# Designing a minibinder for a Bacteroidaceae transcriptional repressor

The target is a transcriptional repressor from Bacteroidaceae, or possibly one domain of it.

Target sequence: MKTEDYSPILESAGIRPTSTRLLIYEAITRNSDTFSLSTLERQLDSIDKSVIFRTLVLFHEHHLIHSVDDGSGSHKYCICHNHGHCHEEEAHCHFYCEICQNTYCLNEDLIPHIELPEGFTARKVNYIVKGICAKCAAKHSV

Starting binder: SETEEEFKEISQEMVRVMETARKLISRLEREGDLKTARKVKKILHRMLDVFEEFMAAQREWRRSQ

Co-folded model of the target and the binder:
Amino acid sequence: MKTEDYSPILESAGIRPTSTRLLIYEAITRNSDTFSLSTLERQLDSIDKSVIFRTLVLFHEHHLIHSVDDGSGSHKYCICHNHGHCHEEEAHCHFYCEICQNTYCLNEDLIPHIELPEGFTARKVNYIVKGICAKCAAKHSV
Amino acid sequence: SETEEEFKEISQEMVRVMETARKLISRLEREGDLKTARKVKKILHRMLDVFEEFMAAQREWRRSQ
């Protein structure tokens, strides 16, 4: 597969598209919906860990990625595909596959309405589903 | 070696601290404390500079082995 030109994506976020930043962004797109620093380190063994991490901080600051709490205890990130999908201040919906340990970002519209007791105020909603993703289910079915 | 393991352990702890700082920045922004969030963000970027210097020191040490 040819490397797509991700320069417009970085530029629209206010990030100068250096070759290193483009390589890191491309590696991020090869993952499922989420990724971790350790995954990127393995995929980008020629790029220093500190350069990868500084780039992730930059991408987070410019809203290209956001952090994900999938209940696994590891630090994962998600690409922000659009404004309504990856807002940190709003409800998040994720699927954690127990087989491959990938985490998928689901549409927040899938989260059911939650009625809280009187006097309770919701500040953040994390809706997490754990199970077996379609790819893993296909590998283990007839 | 023990020295290589200590380099790795320290770098892992530096990453953990910086990730915690980033989470704190996000929480402060949600709560509307933008002044404090900006201060922690500046500190985080200084921590990234230190981390890069540390990794450079590890590379220089490893090259001398």

All structures here are computed, and so is every verdict on whether a mutation strengthens binding, weakens it or leaves it alone.

## Helix 2 and the surface around F53

Problem: Binder R59, on helix 2, forms a salt bridge with target D48. What does R59->I do?

Solution: The design scores far below its parent, and the model cannot place it reliably. Isoleucine has no charge to offer D48, which probably explains the drop.

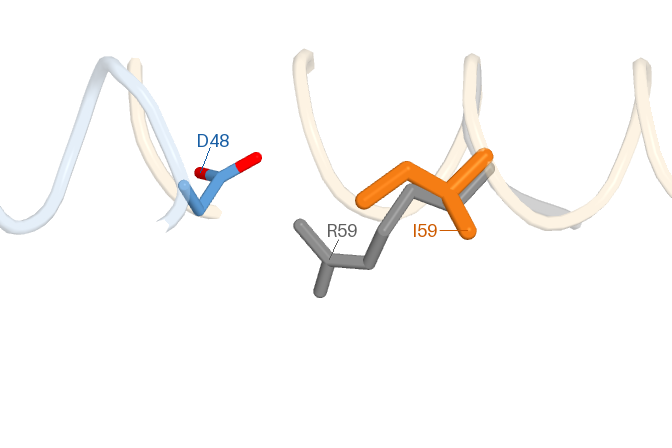
R59->I overlaid on the parent's pose near D48, with the old side chain gray, the new one orange and target residues blue. In every panel, a dashed line is a polar contact in that particular model; some don't hold up in repeat predictions, and the text doesn't count them.

Problem: Binder L44, also on helix 2, only grazes target V57. How does L44->I fare?

Solution: It comes out far behind in the prediction, with no dependable binding mode. So faint a contact does not explain the loss.

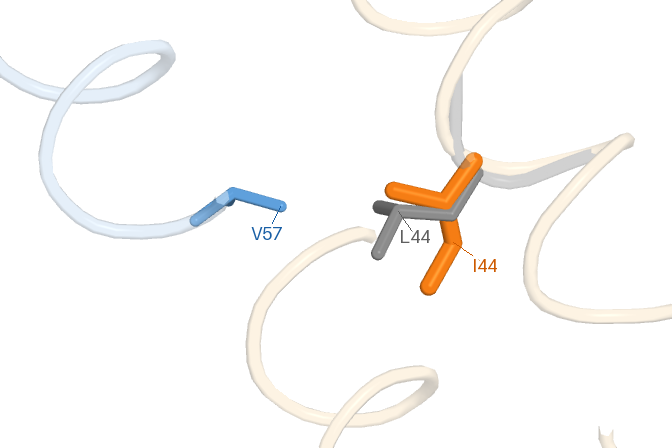
L44->I overlaid on the parent's pose beside target V57.

Problem: Binder L48, further along helix 2, rests against target F53, R54 and V57. What about L48->W?

Solution: The mutation is expected to hurt badly, and no convincing complex emerges. The large indole ring may not fit where leucine does.

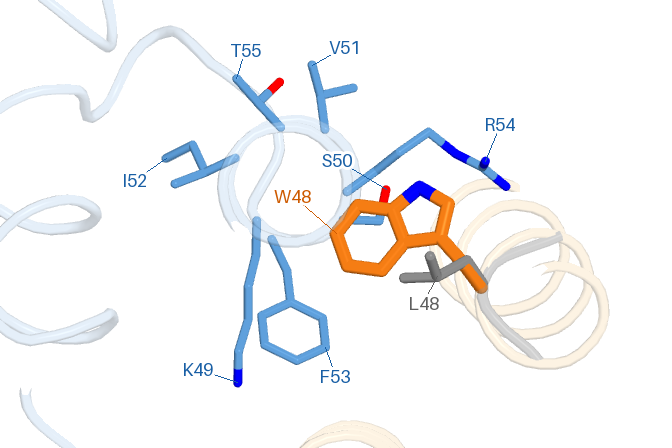
L48->W overlaid on the parent's pose, with target residues including S50, F53 and R54.

Problem: On helix 1, binder E19 lies against target F53 and H75. How does E19->L compare?

Solution: By the model, it is much less likely to bind, and its position is uncertain. Glutamate can offer both a greasy stem and a polar tip, and this site may need both.

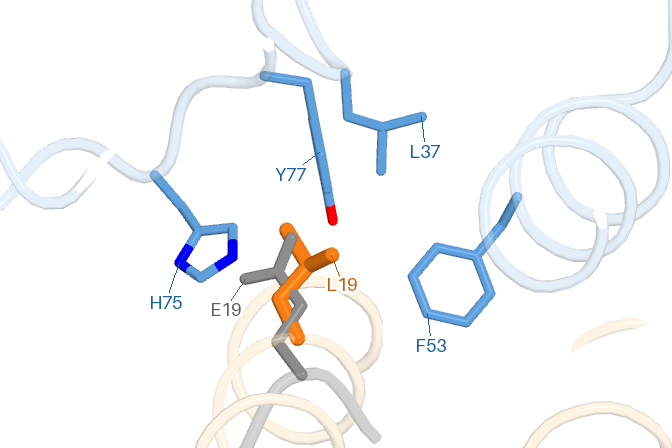
E19->L with target L37, F53, H75 and Y77.

## Around S50 and R54

Problem: Binder E52, on helix 2, leans on target R54 and forms a salt bridge with it. What happens with E52->D?

Solution: This design scores above the parent and replaces it. D52 keeps the salt bridge and adds a hydrogen bond to target S50. The shorter side chain seems to hold its carboxylate where it can serve both partners.

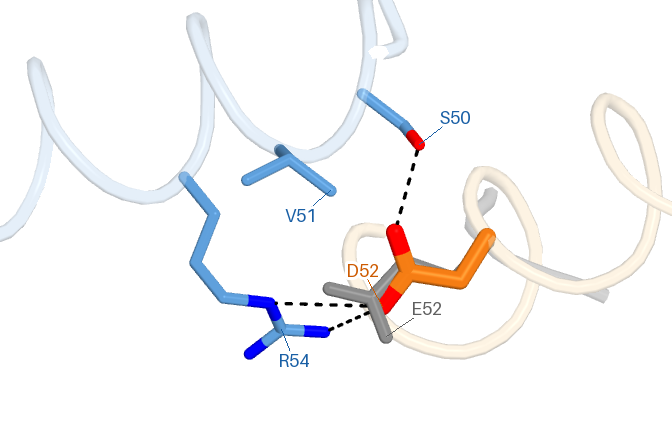
E52->D with target S50, V51 and R54.

Problem: Binder S11, on helix 1, brushes target K49, while binder M55, on helix 2, contacts target S50. What do S11->Y and M55->W do together?

Solution: The pair falls far behind in the prediction, leaving no trustworthy pose. Either aromatic ring could crowd this polar patch, but their effects cannot be separated.

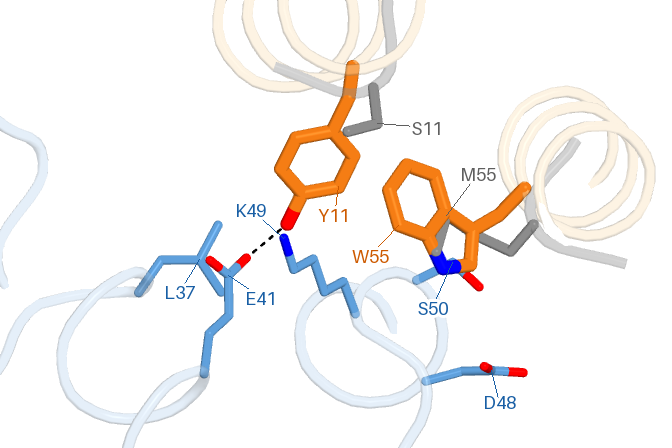
S11->Y and M55->W with target residues including D48, K49 and S50.

Problem: Binder D49, on helix 2, also makes a salt bridge to target R54. What is the effect of D49->S?

Solution: The design scores well below the parent and cannot be docked with confidence. Serine is neutral, so the result suggests that R54 needs this acid even with D52 nearby.

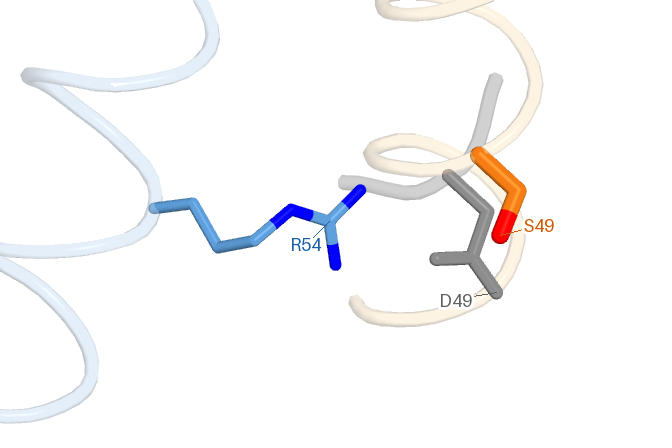
D49->S beside target R54.

Problem: Binder E29, on helix 1, has no lasting target contact, and binder F51, on helix 2, covers target K49 and S50. How does E29->S with F51->M fare?

Solution: Binding becomes much less likely by the model, which settles on no clear arrangement. Losing the flat ring of F51 is a plausible cause, though E29->S may contribute.

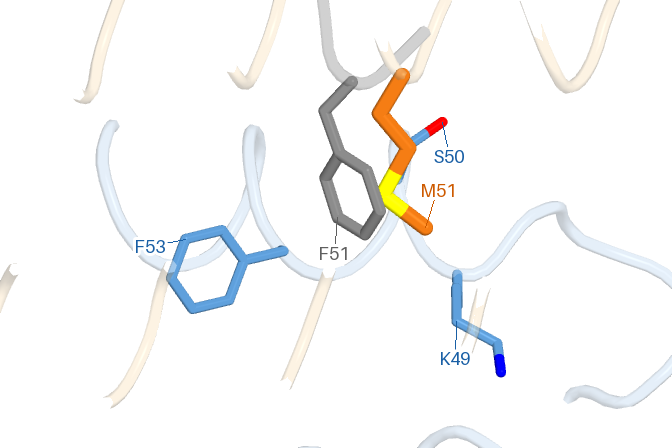
F51->M with target K49, S50 and F53.

## From K49 across to H60

Problem: Binder R22, on helix 1, lies against target H60 and hydrogen-bonds to it and to target S67. Binder F51 still covers target K49 and S50. What follows from R22->N plus F51->S?

Solution: Together they are expected to hurt severely, and the predicted complex is unreliable. Both swap a large side chain for a small polar one, perhaps leaving gaps, and neither can be blamed alone.

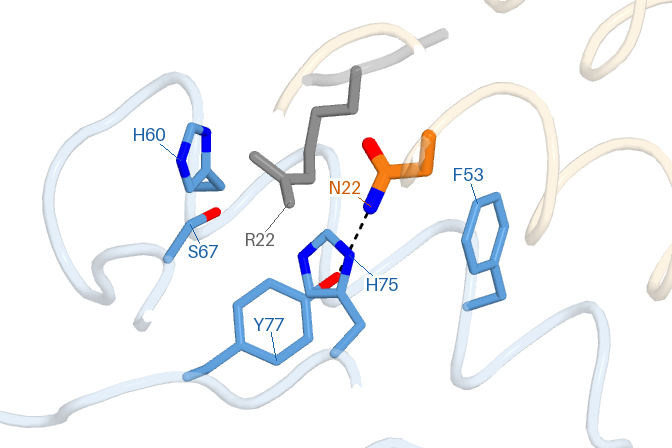
R22->N with target F53, H60, S67, H75 and Y77.

Problem: Binder M18, on helix 1, presses against target F53. What does M18->W change?

Solution: The design scores far lower, with no credible pose. Flexible methionine can mold itself to a phenyl ring, whereas rigid tryptophan may simply get in the way.

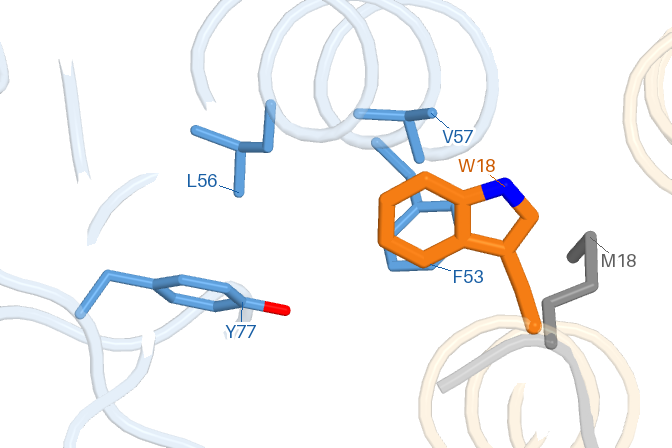
M18->W overlaid on the parent's pose near target F53, L56, V57 and Y77.

Problem: Binder L48 contacts target F53, R54 and V57, and in this parent also has a backbone hydrogen bond with R54. How does L48->F do?

Solution: It finishes far behind in the prediction, and its placement is doubtful. Two aromatics have now fared poorly here, pointing to a snug site suited to leucine.

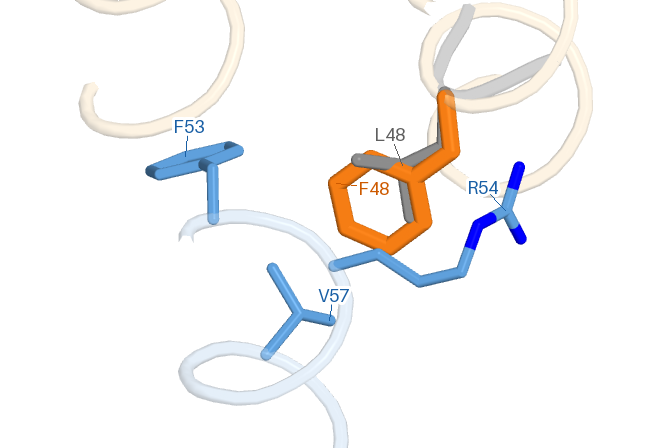
L48->F overlaid on the parent's pose with target F53, R54 and V57.

Problem: On helix 2, binder K41 just reaches target E61, and binder L44 skims target V57. What about K41->Q with L44->W?

Solution: The model finds this design far less likely to bind and gives it no firm position. The lost charge or the added bulk could be responsible, and the slight original contacts do not tell us which.

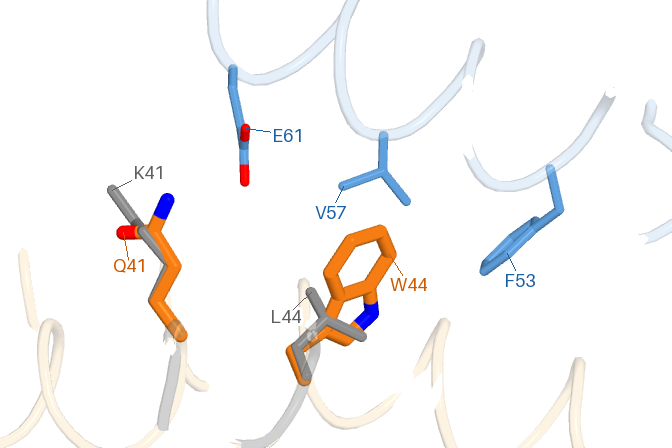
K41->Q and L44->W overlaid on the parent's pose near target F53, V57 and E61.

Problem: What happens when binder F51, over target K49 and S50, is mutated alone, as F51->V?

Solution: The design again scores far below the parent, without a well-defined complex. Valine is hydrophobic but small, and favors helices less. Along with the methionine and serine designs, this suggests that the broad ring matters.

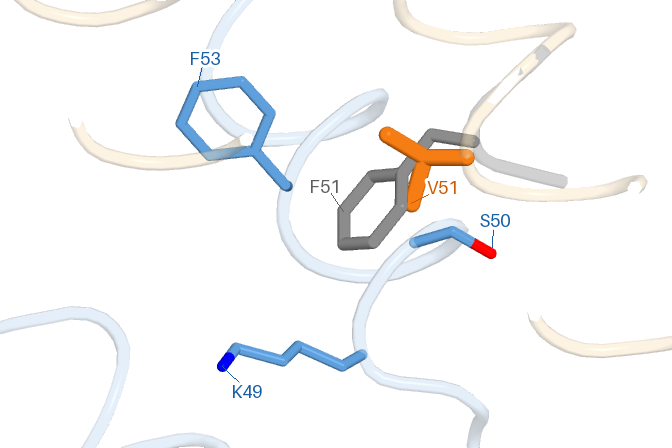
F51->V overlaid on the parent's pose with target K49, S50 and F53.

Problem: On helix 1, binder T20 makes no steady contact, while binder R22 hydrogen-bonds to target H60 and S67. How does T20->S with R22->L compare?

Solution: It comes out far ahead in the prediction and becomes the parent. L22 nestles against target V57 and H60, and S20 stays out of contact. The arginine's hydrogen bonds disappear, as does one from binder E19 to target H75. Hydrophobic packing by leucine probably outweighs those losses, although neither mutation is tested alone.

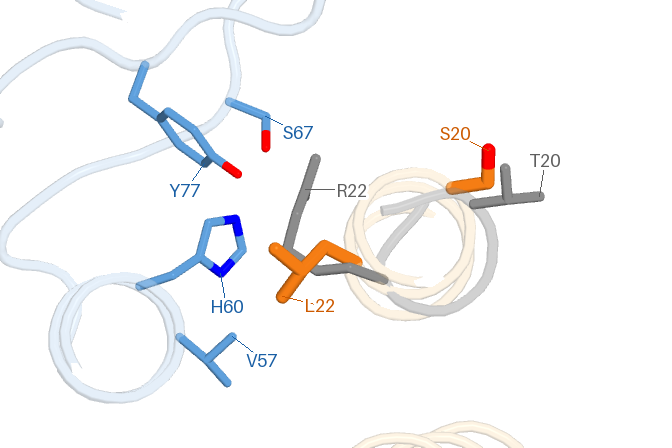
T20->S and R22->L with target V57, H60, S67 and Y77.

## Near K49, H75 and F53

Problem: Binder M55 now touches both K49 and S50 on the target. What does M55->E do?

Solution: The design scores about level with the parent, which is retained. E55 keeps the S50 contact but loses K49. The position seems to tolerate a flexible side chain, whether greasy or charged.

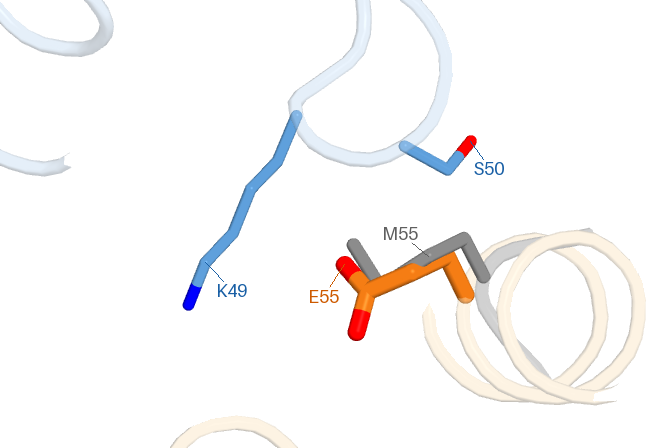
M55->E with target K49 and S50.

Problem: Binder K23, on helix 1, rests on target H75. What is the effect of K23->A?

Solution: It is expected neither to help nor to hurt much, so the parent stays. Alanine makes no steady contact, implying that the lysine adds little.

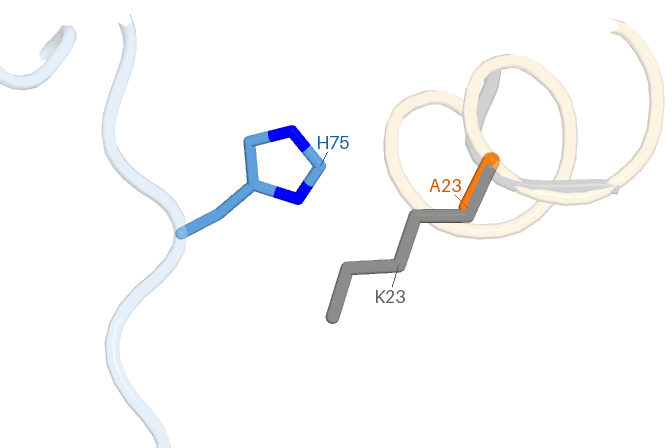
K23->A beside target H75.

Problem: Binder M18 still sits against target F53. How does M18->W fare in the parent carrying L22?

Solution: It scores far below this parent too, and again cannot be placed reliably. Space beside F53 appears limited in both backgrounds.

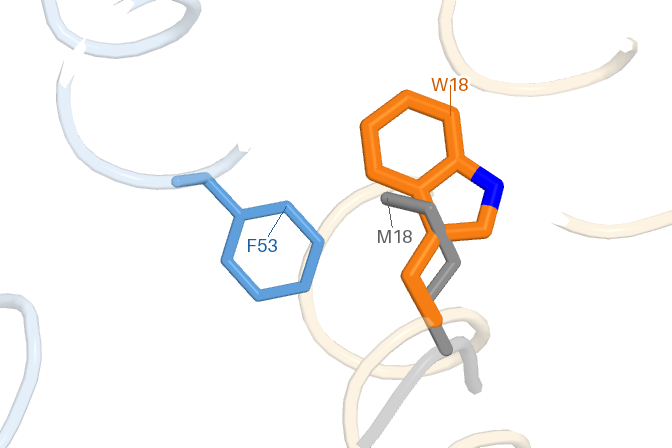
M18->W beside target F53.

Problem: Binder S11 now hydrogen-bonds to target K49. What about S11->E?

Solution: The prediction is roughly a tie, and the parent is kept. E11 lies against K49 and forms a salt bridge with it, but also approaches the like charge of target E41. Elsewhere, binder L44 gains contact with target V57 and binder F51 loses its contact with K49. These gains and losses may cancel.

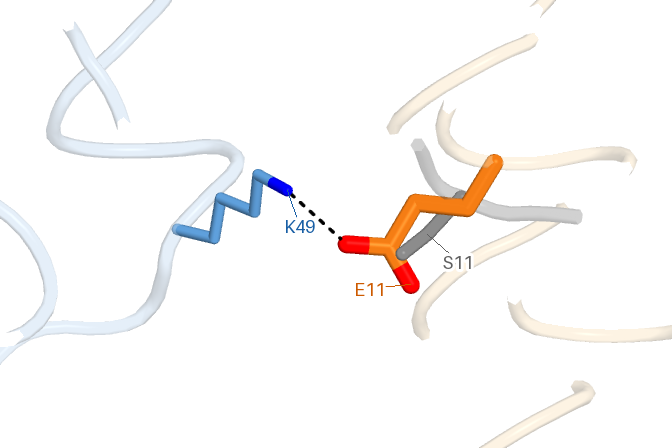
S11->E beside target K49.

## The whole interface

The best design carries E52->D, T20->S and R22->L. It scores far above the starting binder, and its predicted interface is confident.

Final binder: SETEEEFKEISQEMVRVMESALKLISRLEREGDLKTARKVKKILHRMLDVFDEFMAAQREWRRSQ

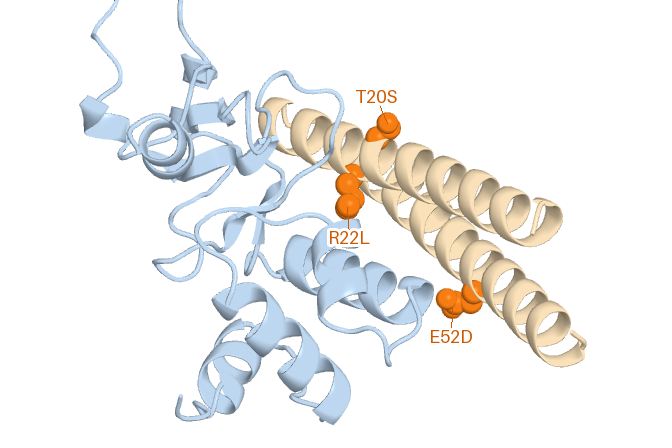
The final complex, with the target pale blue, the binder pale orange and the side chains that differ from the start as orange spheres.

The predictions favor a close-fitting hydrophobic center. Binder M18 and L48 meet target F53, L48 and L22 meet target V57, and binder F51 spreads its ring over target K49, S50 and F53.

Around that center, they favor well-matched polar groups: aspartates at binder positions 49 and 52 for target R54, with D52 also reaching S50, and arginine at 59 for target D48. Binder E19 is best kept, and in the final model it hydrogen-bonds to target Y77. Binder positions 11, 23 and 55 each tolerate a substitution, with no predicted gain.

The model argues against tryptophan at binder position 18, aromatics at 48, smaller side chains at 51, and removing the charges at 19, 49 or 59. It also favors leaving binder L44 alone, however little of the target that residue touches.